Designing a minibinder for a DUF4292 domain-containing protein

An aspartate sits in a loop beside a largely hydrophobic patch of strands on our target, a DUF4292 domain-containing protein from a Flavobacteriales bacterium.

The target sequence: MKFLRTNMLVMFLLSACTVSTVKHLKETSTDITSFKNPYFADAEKDYVYKTNITAYSHQFGGLMIIKKMANRHHRIVFTTEMGNKMFDAELNNGNFKINFIVEQLDRKALIHTLEKDFSILLQDNVDVVQSFENEYFRVYKSSLDKRFNYYFTNKTNRQLEKIINTTKTKEKVEISFKSKDGLTADFVLIEHKDIKLKVQLVAI

The starting binder, 74 residues long: SLLDFVLRLIREYAETHDEKLLEAAEKIYKYLIKNPNDNEEVKKAKRYLRAYLLFKYGDKEFKKKFFGDDDDDD

Backbone model:
Amino acid sequence: MKFLRTNMLVMFLLSACTVSTVKHLKETSTDITSFKNPYFADAEKDYVYKTNITAYSHQFGGLMIIKKMANRHHRIVFTTEMGNKMFDAELNNGNFKINFIVEQLDRKALIHTLEKDFSILLQDNVDVVQSFENEYFRVYKSSLDKRFNYYFTNKTNRQLEKIINTTKTKEKVEISFKSKDGLTADFVLIEHKDIKLKVQLVAI
Amino acid sequence: SLLDFVLRLIREYAETHDEKLLEAAEKIYKYLIKNPNDNEEVKKAKRYLRAYLLFKYGDKEFKKKFFGDDDDDD
């Protein structure tokens, strides 16, 4: 076998198309074809969070309430610590509808960012196109709108611990979770790689 | 504290939708809007109740229920 020629071709192809997310993972056969997001999935509950949003040097505190209205339909309401509603939005079958937003937040770039973040966070079921693992994680990859979501599940307790949203080559958003039962996210942290925006949710 | 009680009350209603918990939350909120208090924990409790009740009822129904009747409704 021509070791040098084969390795150069493989390295070139991997470098051009490989995101760091899978660098320390081994591809494995997919045991499921659809992954169910366990969080925000019970339509009989309201998910209520103390929320801190850090945007560059600014911090915004308040209460965020997330409710599943129906399959593929969630409502998100954020109210400040002063008790004033900041935004009220719905994500319905991939469509992001603003019911209300204060003038200070009515920026196209911010609204687009919120749409992307909640679309990652709240997607009910995803088709698994590829699977990976290491000693700790079993990871399911899905494809969405020229992006990829990697769902990291703990192999021991099967809890979803994080979601990494990527392009073909770069990590863009990481969402991490802490949960006592694997069904309710007690803590959620949304972190962006390219912009200084963090969203922290602590369940009340 | 009042704040801890209110947060627990909201959490339990949000998880169960037990109408008795909602009634308790509404009575506390009506009391707090009628009796302003400078204590920071009391003000926080009022704001959390407002945030959840505003979510629950929406803008129009919330205003009608808590601010549309200035008489001695409670």

That aspartate, Asp46, meets the binder's Ala14, His17, Tyr52 and Phe55. Binder helix 3 lies across the strands, while helix 1 covers the target's terminal Ile204. All structures and binding outcomes here are computed, not measured.

We begin with R11P/F55M, which is predicted to render the binder far less sticky toward the target. Originally, Arg11 in helix 1 hydrogen-bonds to the backbone of target Ile204, and Phe55 in helix 3 rests against target Asp46, Ile65, Lys67, Arg75 and Val77. This candidate cannot be placed reliably, so its contacts are unknown. Proline may disrupt the helix, but either mutation could be responsible.

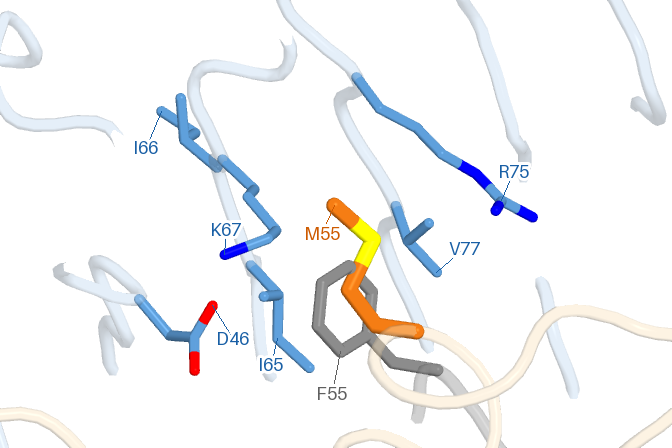
F55M near target Asp46, Ile65, Lys67, Arg75 and Val77, with the old side chain gray, the new one orange and target residues blue. Only one of the repeated predictions is pictured each time, with dashes for its possible hydrogen bonds; the text follows the consensus of the predictions, so the two can differ.

Next to the starting design, L7F/F55M is expected to bind far worse. In helix 1, Phe7 keeps leucine's contact with target Ile204 and adds Lys50. Met55, however, reaches only target Ile65 and Val77, and binder Asp59 loses its salt bridge to target Lys85. A flexible chain seems a poor replacement for the broad ring.

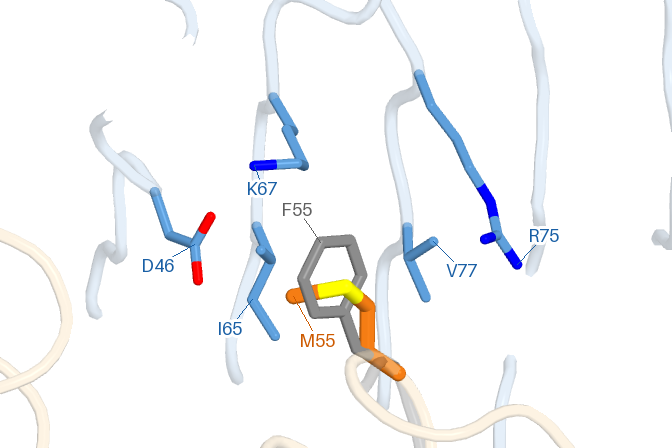
F55M beside target Ile65, Lys67, Arg75 and Val77.

Introduced into the binder, R47L/F55M severely compromises predicted affinity. Leu47 in helix 3 still lies against target Glu81 and Met82 but lacks arginine's hydrogen bond to the Glu81 backbone. Met55 again covers less than phenylalanine. F55M is the common suspect in these losses, though it is never tested alone. We keep the starting design.

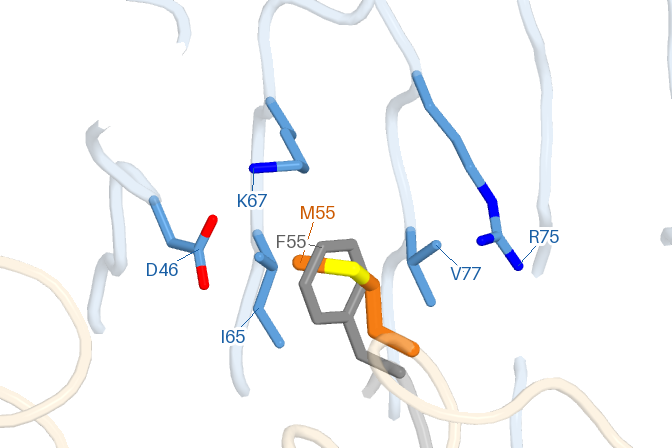
F55M among target Asp46, Ile65 and Val77.

For R11K/A51G, the prediction is favorable. Lys11 preserves arginine's contacts with target Ile204. In helix 3, Ala51 presses on target Leu63 and Thr79, whereas glycine only grazes them, and neighboring Arg50 gains a hydrogen bond to target Asn84. Removing the methyl group may let the helix settle, although the mutations cannot be separated. This becomes the best design so far.

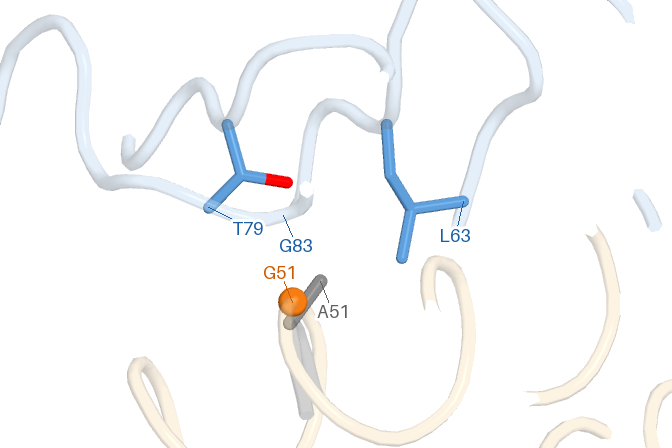
A51G facing target Leu63, Thr79 and Gly83.

All told, N39D/F55Y is modelled to bind about as well as that design. Loop position 39 makes no lasting target contact either way. Tyr55 adds a hydrogen bond to target Asp46 but gives up the Lys67 contact and a hydrogen bond to Arg75, while binder His17 loses its bond to Asp46. These changes may cancel, and neither mutation is kept.

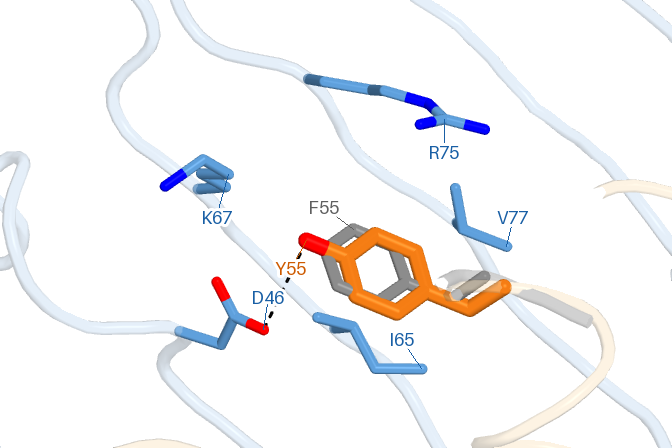
F55Y beside target Asp46, Lys67 and Arg75.

R50K/Y52E makes the binder much less sticky in the prediction. Beforehand, these helix 3 residues supply hydrogen bonds, Arg50 to target Gly83 and Asn84, and Tyr52 to target Asp46. No dependable arrangement emerges for the candidate. Glutamate could repel Asp46, and lysine may not reproduce arginine's bonding.

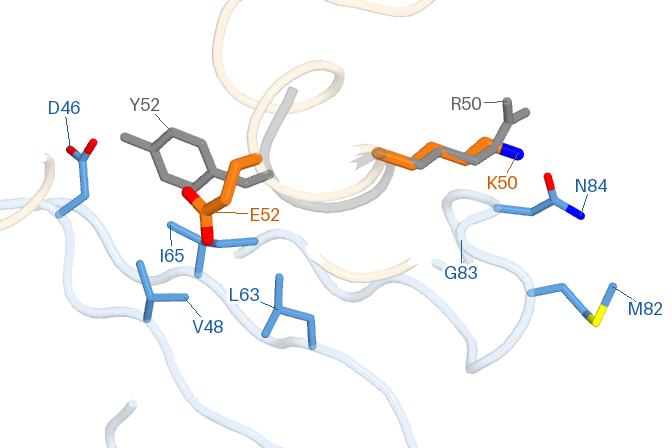
R50K/Y52E laid onto the earlier design's pose, near target Asp46, Val48, Gly83 and Asn84.

Compared with the best design so far, L7Q/Y48E is predicted to bind worse. Leu7 lies against target Ile204, and Tyr48 in helix 3 against target Lys50 and Leu63, but their polar replacements only skim the surface. Lost hydrophobic packing is a plausible cause.

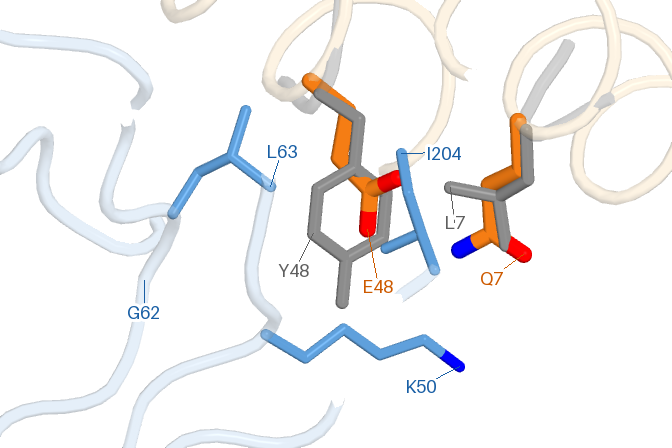
L7Q/Y48E near target Lys50, Leu63 and Ile204.

R47G/F55Y gives an improved computed affinity. Gly47 largely gives up arginine's packing against target Glu81 and Met82, and binder Tyr48 trades target Lys50 for Glu81. Tyr55 again hydrogen-bonds to target Asp46 while covering Ile65, Arg75 and Val77. Since F55Y made little difference alongside N39D, the gain may come from glycine or from the pairing. Both mutations join the best design so far.

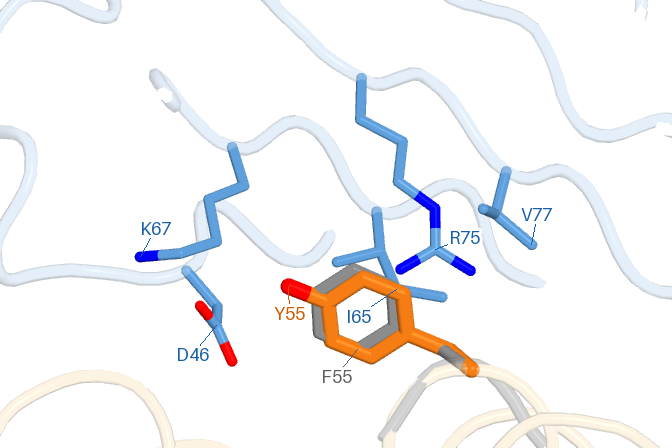
F55Y against target Asp46, Ile65, Arg75 and Val77.

For A14L/G47R, the prediction is strongly unfavorable. Ala14 in helix 1 shares a backbone-to-backbone hydrogen bond with target Asp46. Leucine reaches target Val48 but loses that bond, and binder His17 and Tyr52 lose their bonds to the same loop. Extra bulk may push the loop away, though Arg47, back against target Glu81 and Met82, may also contribute.

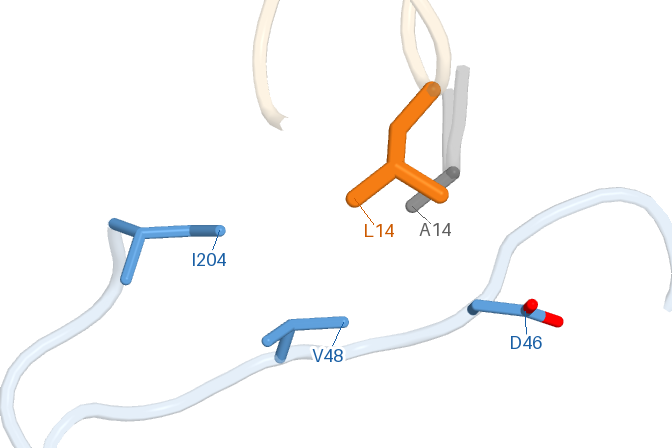
A14L beside target Asp46, Val48 and Ile204.

Overall, L7F/A25M is expected to leave binding about the same. Leu7 now only brushes target Lys50 and Ile204, and phenylalanine contacts both more fully, without evident benefit. Position 25 in helix 2 has no stable target contact before or after. Neither mutation is retained.

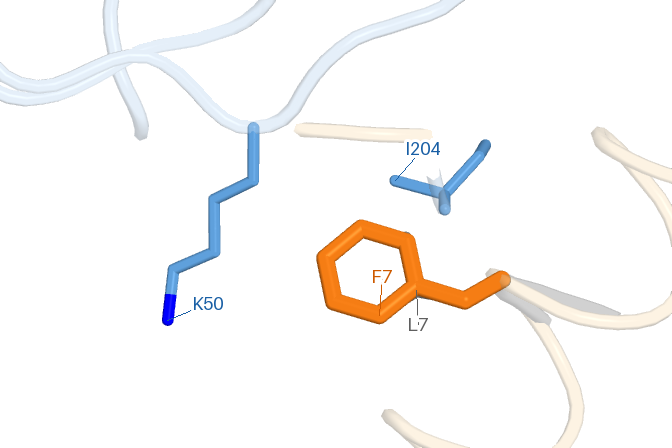
L7F beside target Lys50 and Ile204.

L7F/K43M leaves the modelled binder about as sticky as before. Phe7 repeats its contacts, while position 43 in helix 3 hardly reaches target Glu81 and Met82 with either side chain. Binder Tyr48 gains a hydrogen bond to Glu81 as Arg50 loses its bond to target Asn84, perhaps an even exchange. We set this candidate aside.

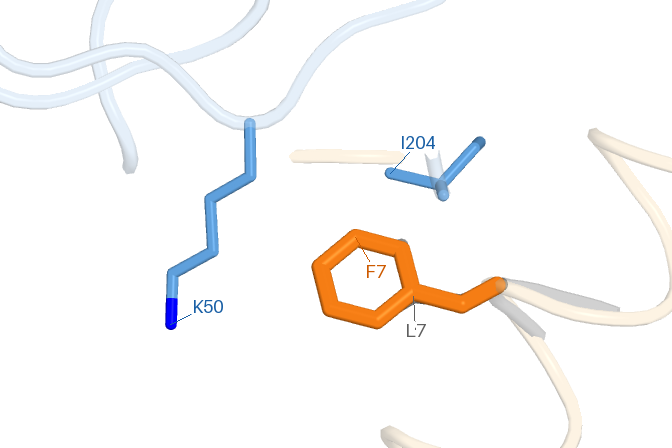
L7F facing target Lys50 and Ile204.

Against the best design so far, Y52H/Y55K is predicted to bind far worse. Both tyrosines hydrogen-bond to target Asp46 and cover hydrophobic strand residues. Their replacements yield no trustworthy complex to inspect, but the result suggests that a positive charge near the aspartate cannot make up for losing these rings.

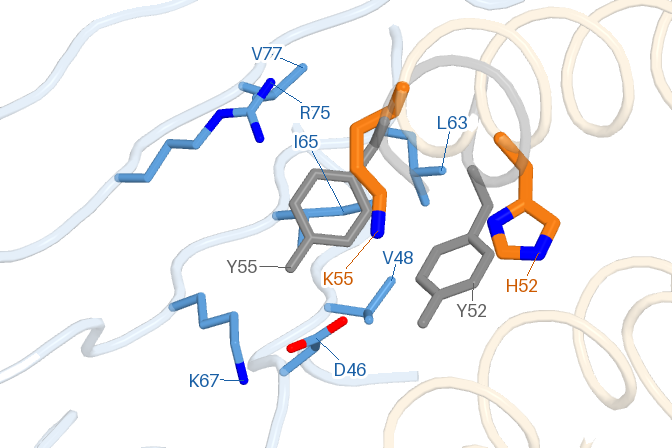
Y52H/Y55K near target Asp46, Val48, Ile65 and Val77.

With L3I/H17F, computed affinity is roughly conserved. Position 3 in helix 1 forms no persistent contact in either form. In the binder's loop, Phe17 replaces histidine's hydrogen bond to the target Glu44 backbone with packing along Glu44, Lys45 and Asp46, which apparently compensates. The mutations are not carried forward.

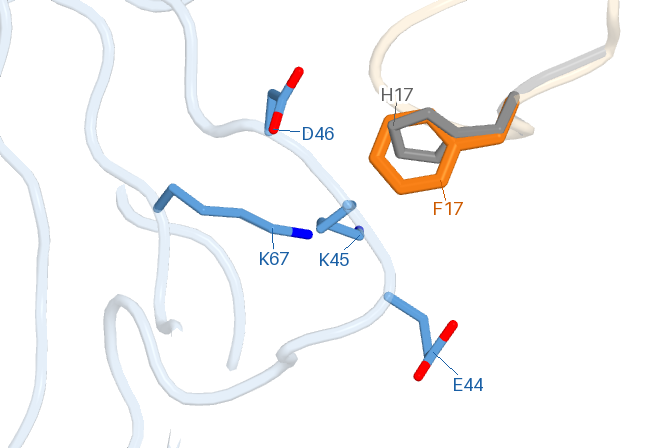
H17F along target Glu44, Lys45 and Asp46.

The modelled effect of A14F/Y48R is highly unfavorable. Like leucine, Phe14 touches target Val48 and loses the backbone bond to Asp46. Arg48 forms a salt bridge with target Glu81, but abandons tyrosine's packing on Gly62 and Leu63 and brings positive charge close to Lys50. Crowding and repulsion could both matter.

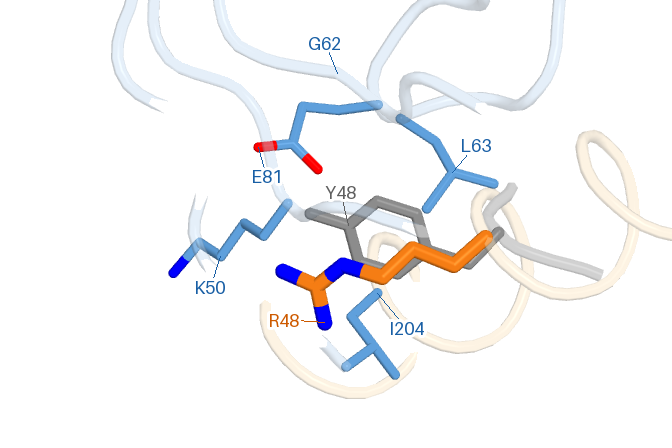
Y48R among target Lys50, Gly62, Leu63 and Glu81.

On balance, L7F/H17F is predicted to bind much as the best design so far does. Phe7 again lies against target Lys50 and Ile204, and Phe17 swaps a hydrogen bond for packing on the Asp46 loop. Even together, these rings seem to add little, and neither is adopted.

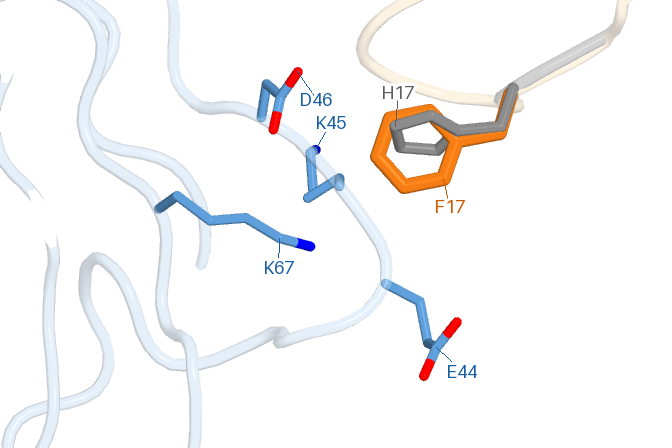
H17F near target Glu44, Lys45, Asp46 and Lys67.

L7F/E41F produces no appreciable change in predicted stickiness. Phe7 once more firms up leucine's light contact with target Lys50 and Ile204. Position 41 in helix 3 never engages the target consistently, which may explain why it tolerates such different chemistry. The design stays unchanged.

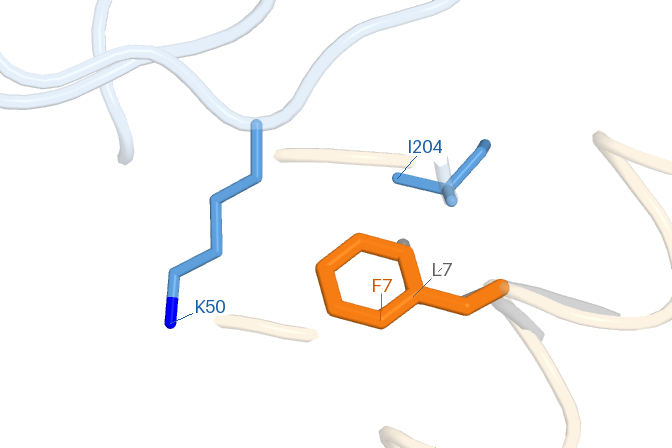
L7F next to target Lys50 and Ile204.

Introducing K11A/G51N sharply reduces computed affinity. Ala11 still touches target Ile204 but loses lysine's hydrogen bond to its backbone. Where glycine made scant contact, Asn51 presses on target Leu63 and hydrogen-bonds to Thr79 and the backbones of Thr80 and Gly83. These gains do not explain the decline. Asparagine may crowd a tight spot, or the bond to Ile204 may matter more.

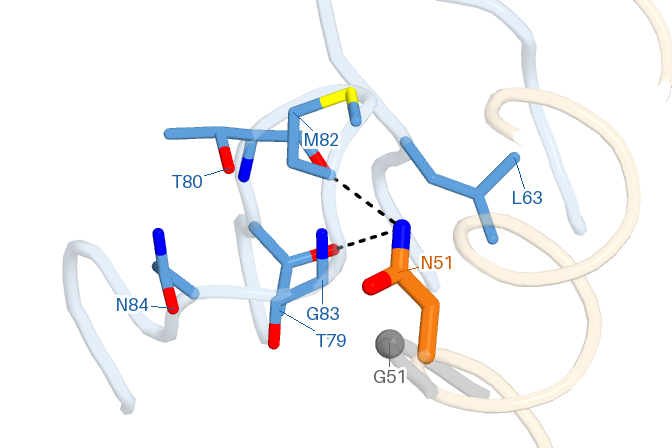
G51N against target Leu63, Thr79, Thr80 and Gly83.

The best design overall carries R11K/R47G/A51G/F55Y and is predicted to bind far better than the start, with a confidently modelled interface.

Its sequence: SLLDFVLRLIKEYAETHDEKLLEAAEKIYKYLIKNPNDNEEVKKAKGYLRGYLLYKYGDKEFKKKFFGDDDDDD

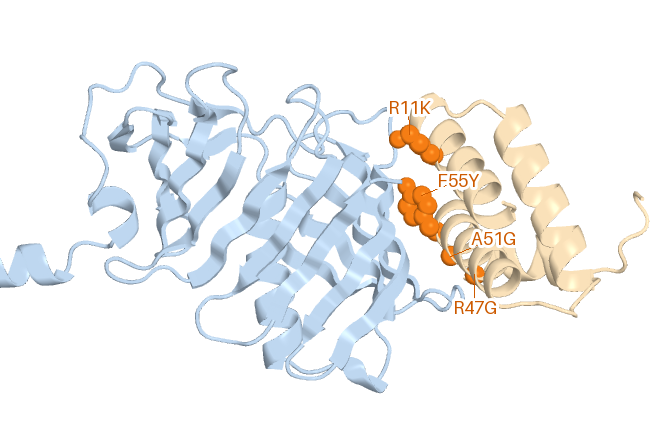
The whole final complex, with the target pale blue, the binder pale orange and side chains that differ from the start as orange spheres.

The predictions favor a binder organized around target Asp46. Tyrosines at binder positions 52 and 55 hydrogen-bond to it while covering the strands, and phenylalanine also serves at 55. A small Ala14 appears to allow the backbone bond to Asp46, while position 17 accepts histidine or phenylalanine. Elsewhere, binder Tyr48 covers target Leu63, Arg50 bonds to target Gly83 and Asn84, and Asp59 pairs with target Lys85. Binder Ile10 and a lysine or arginine at 11 hold target Ile204.

Because mutations come in pairs, these preferences remain inferences. Glycines at binder positions 47 and 51 accompany the gains, suggesting that helix 3 benefits from room near target Thr79 through Gly83, whereas extra bulk at binder position 7 offers little. The predictions disfavor proline in helix 1, large residues at 14, asparagine at 51, and charged or flexible replacements for the rings at 48, 52 and 55.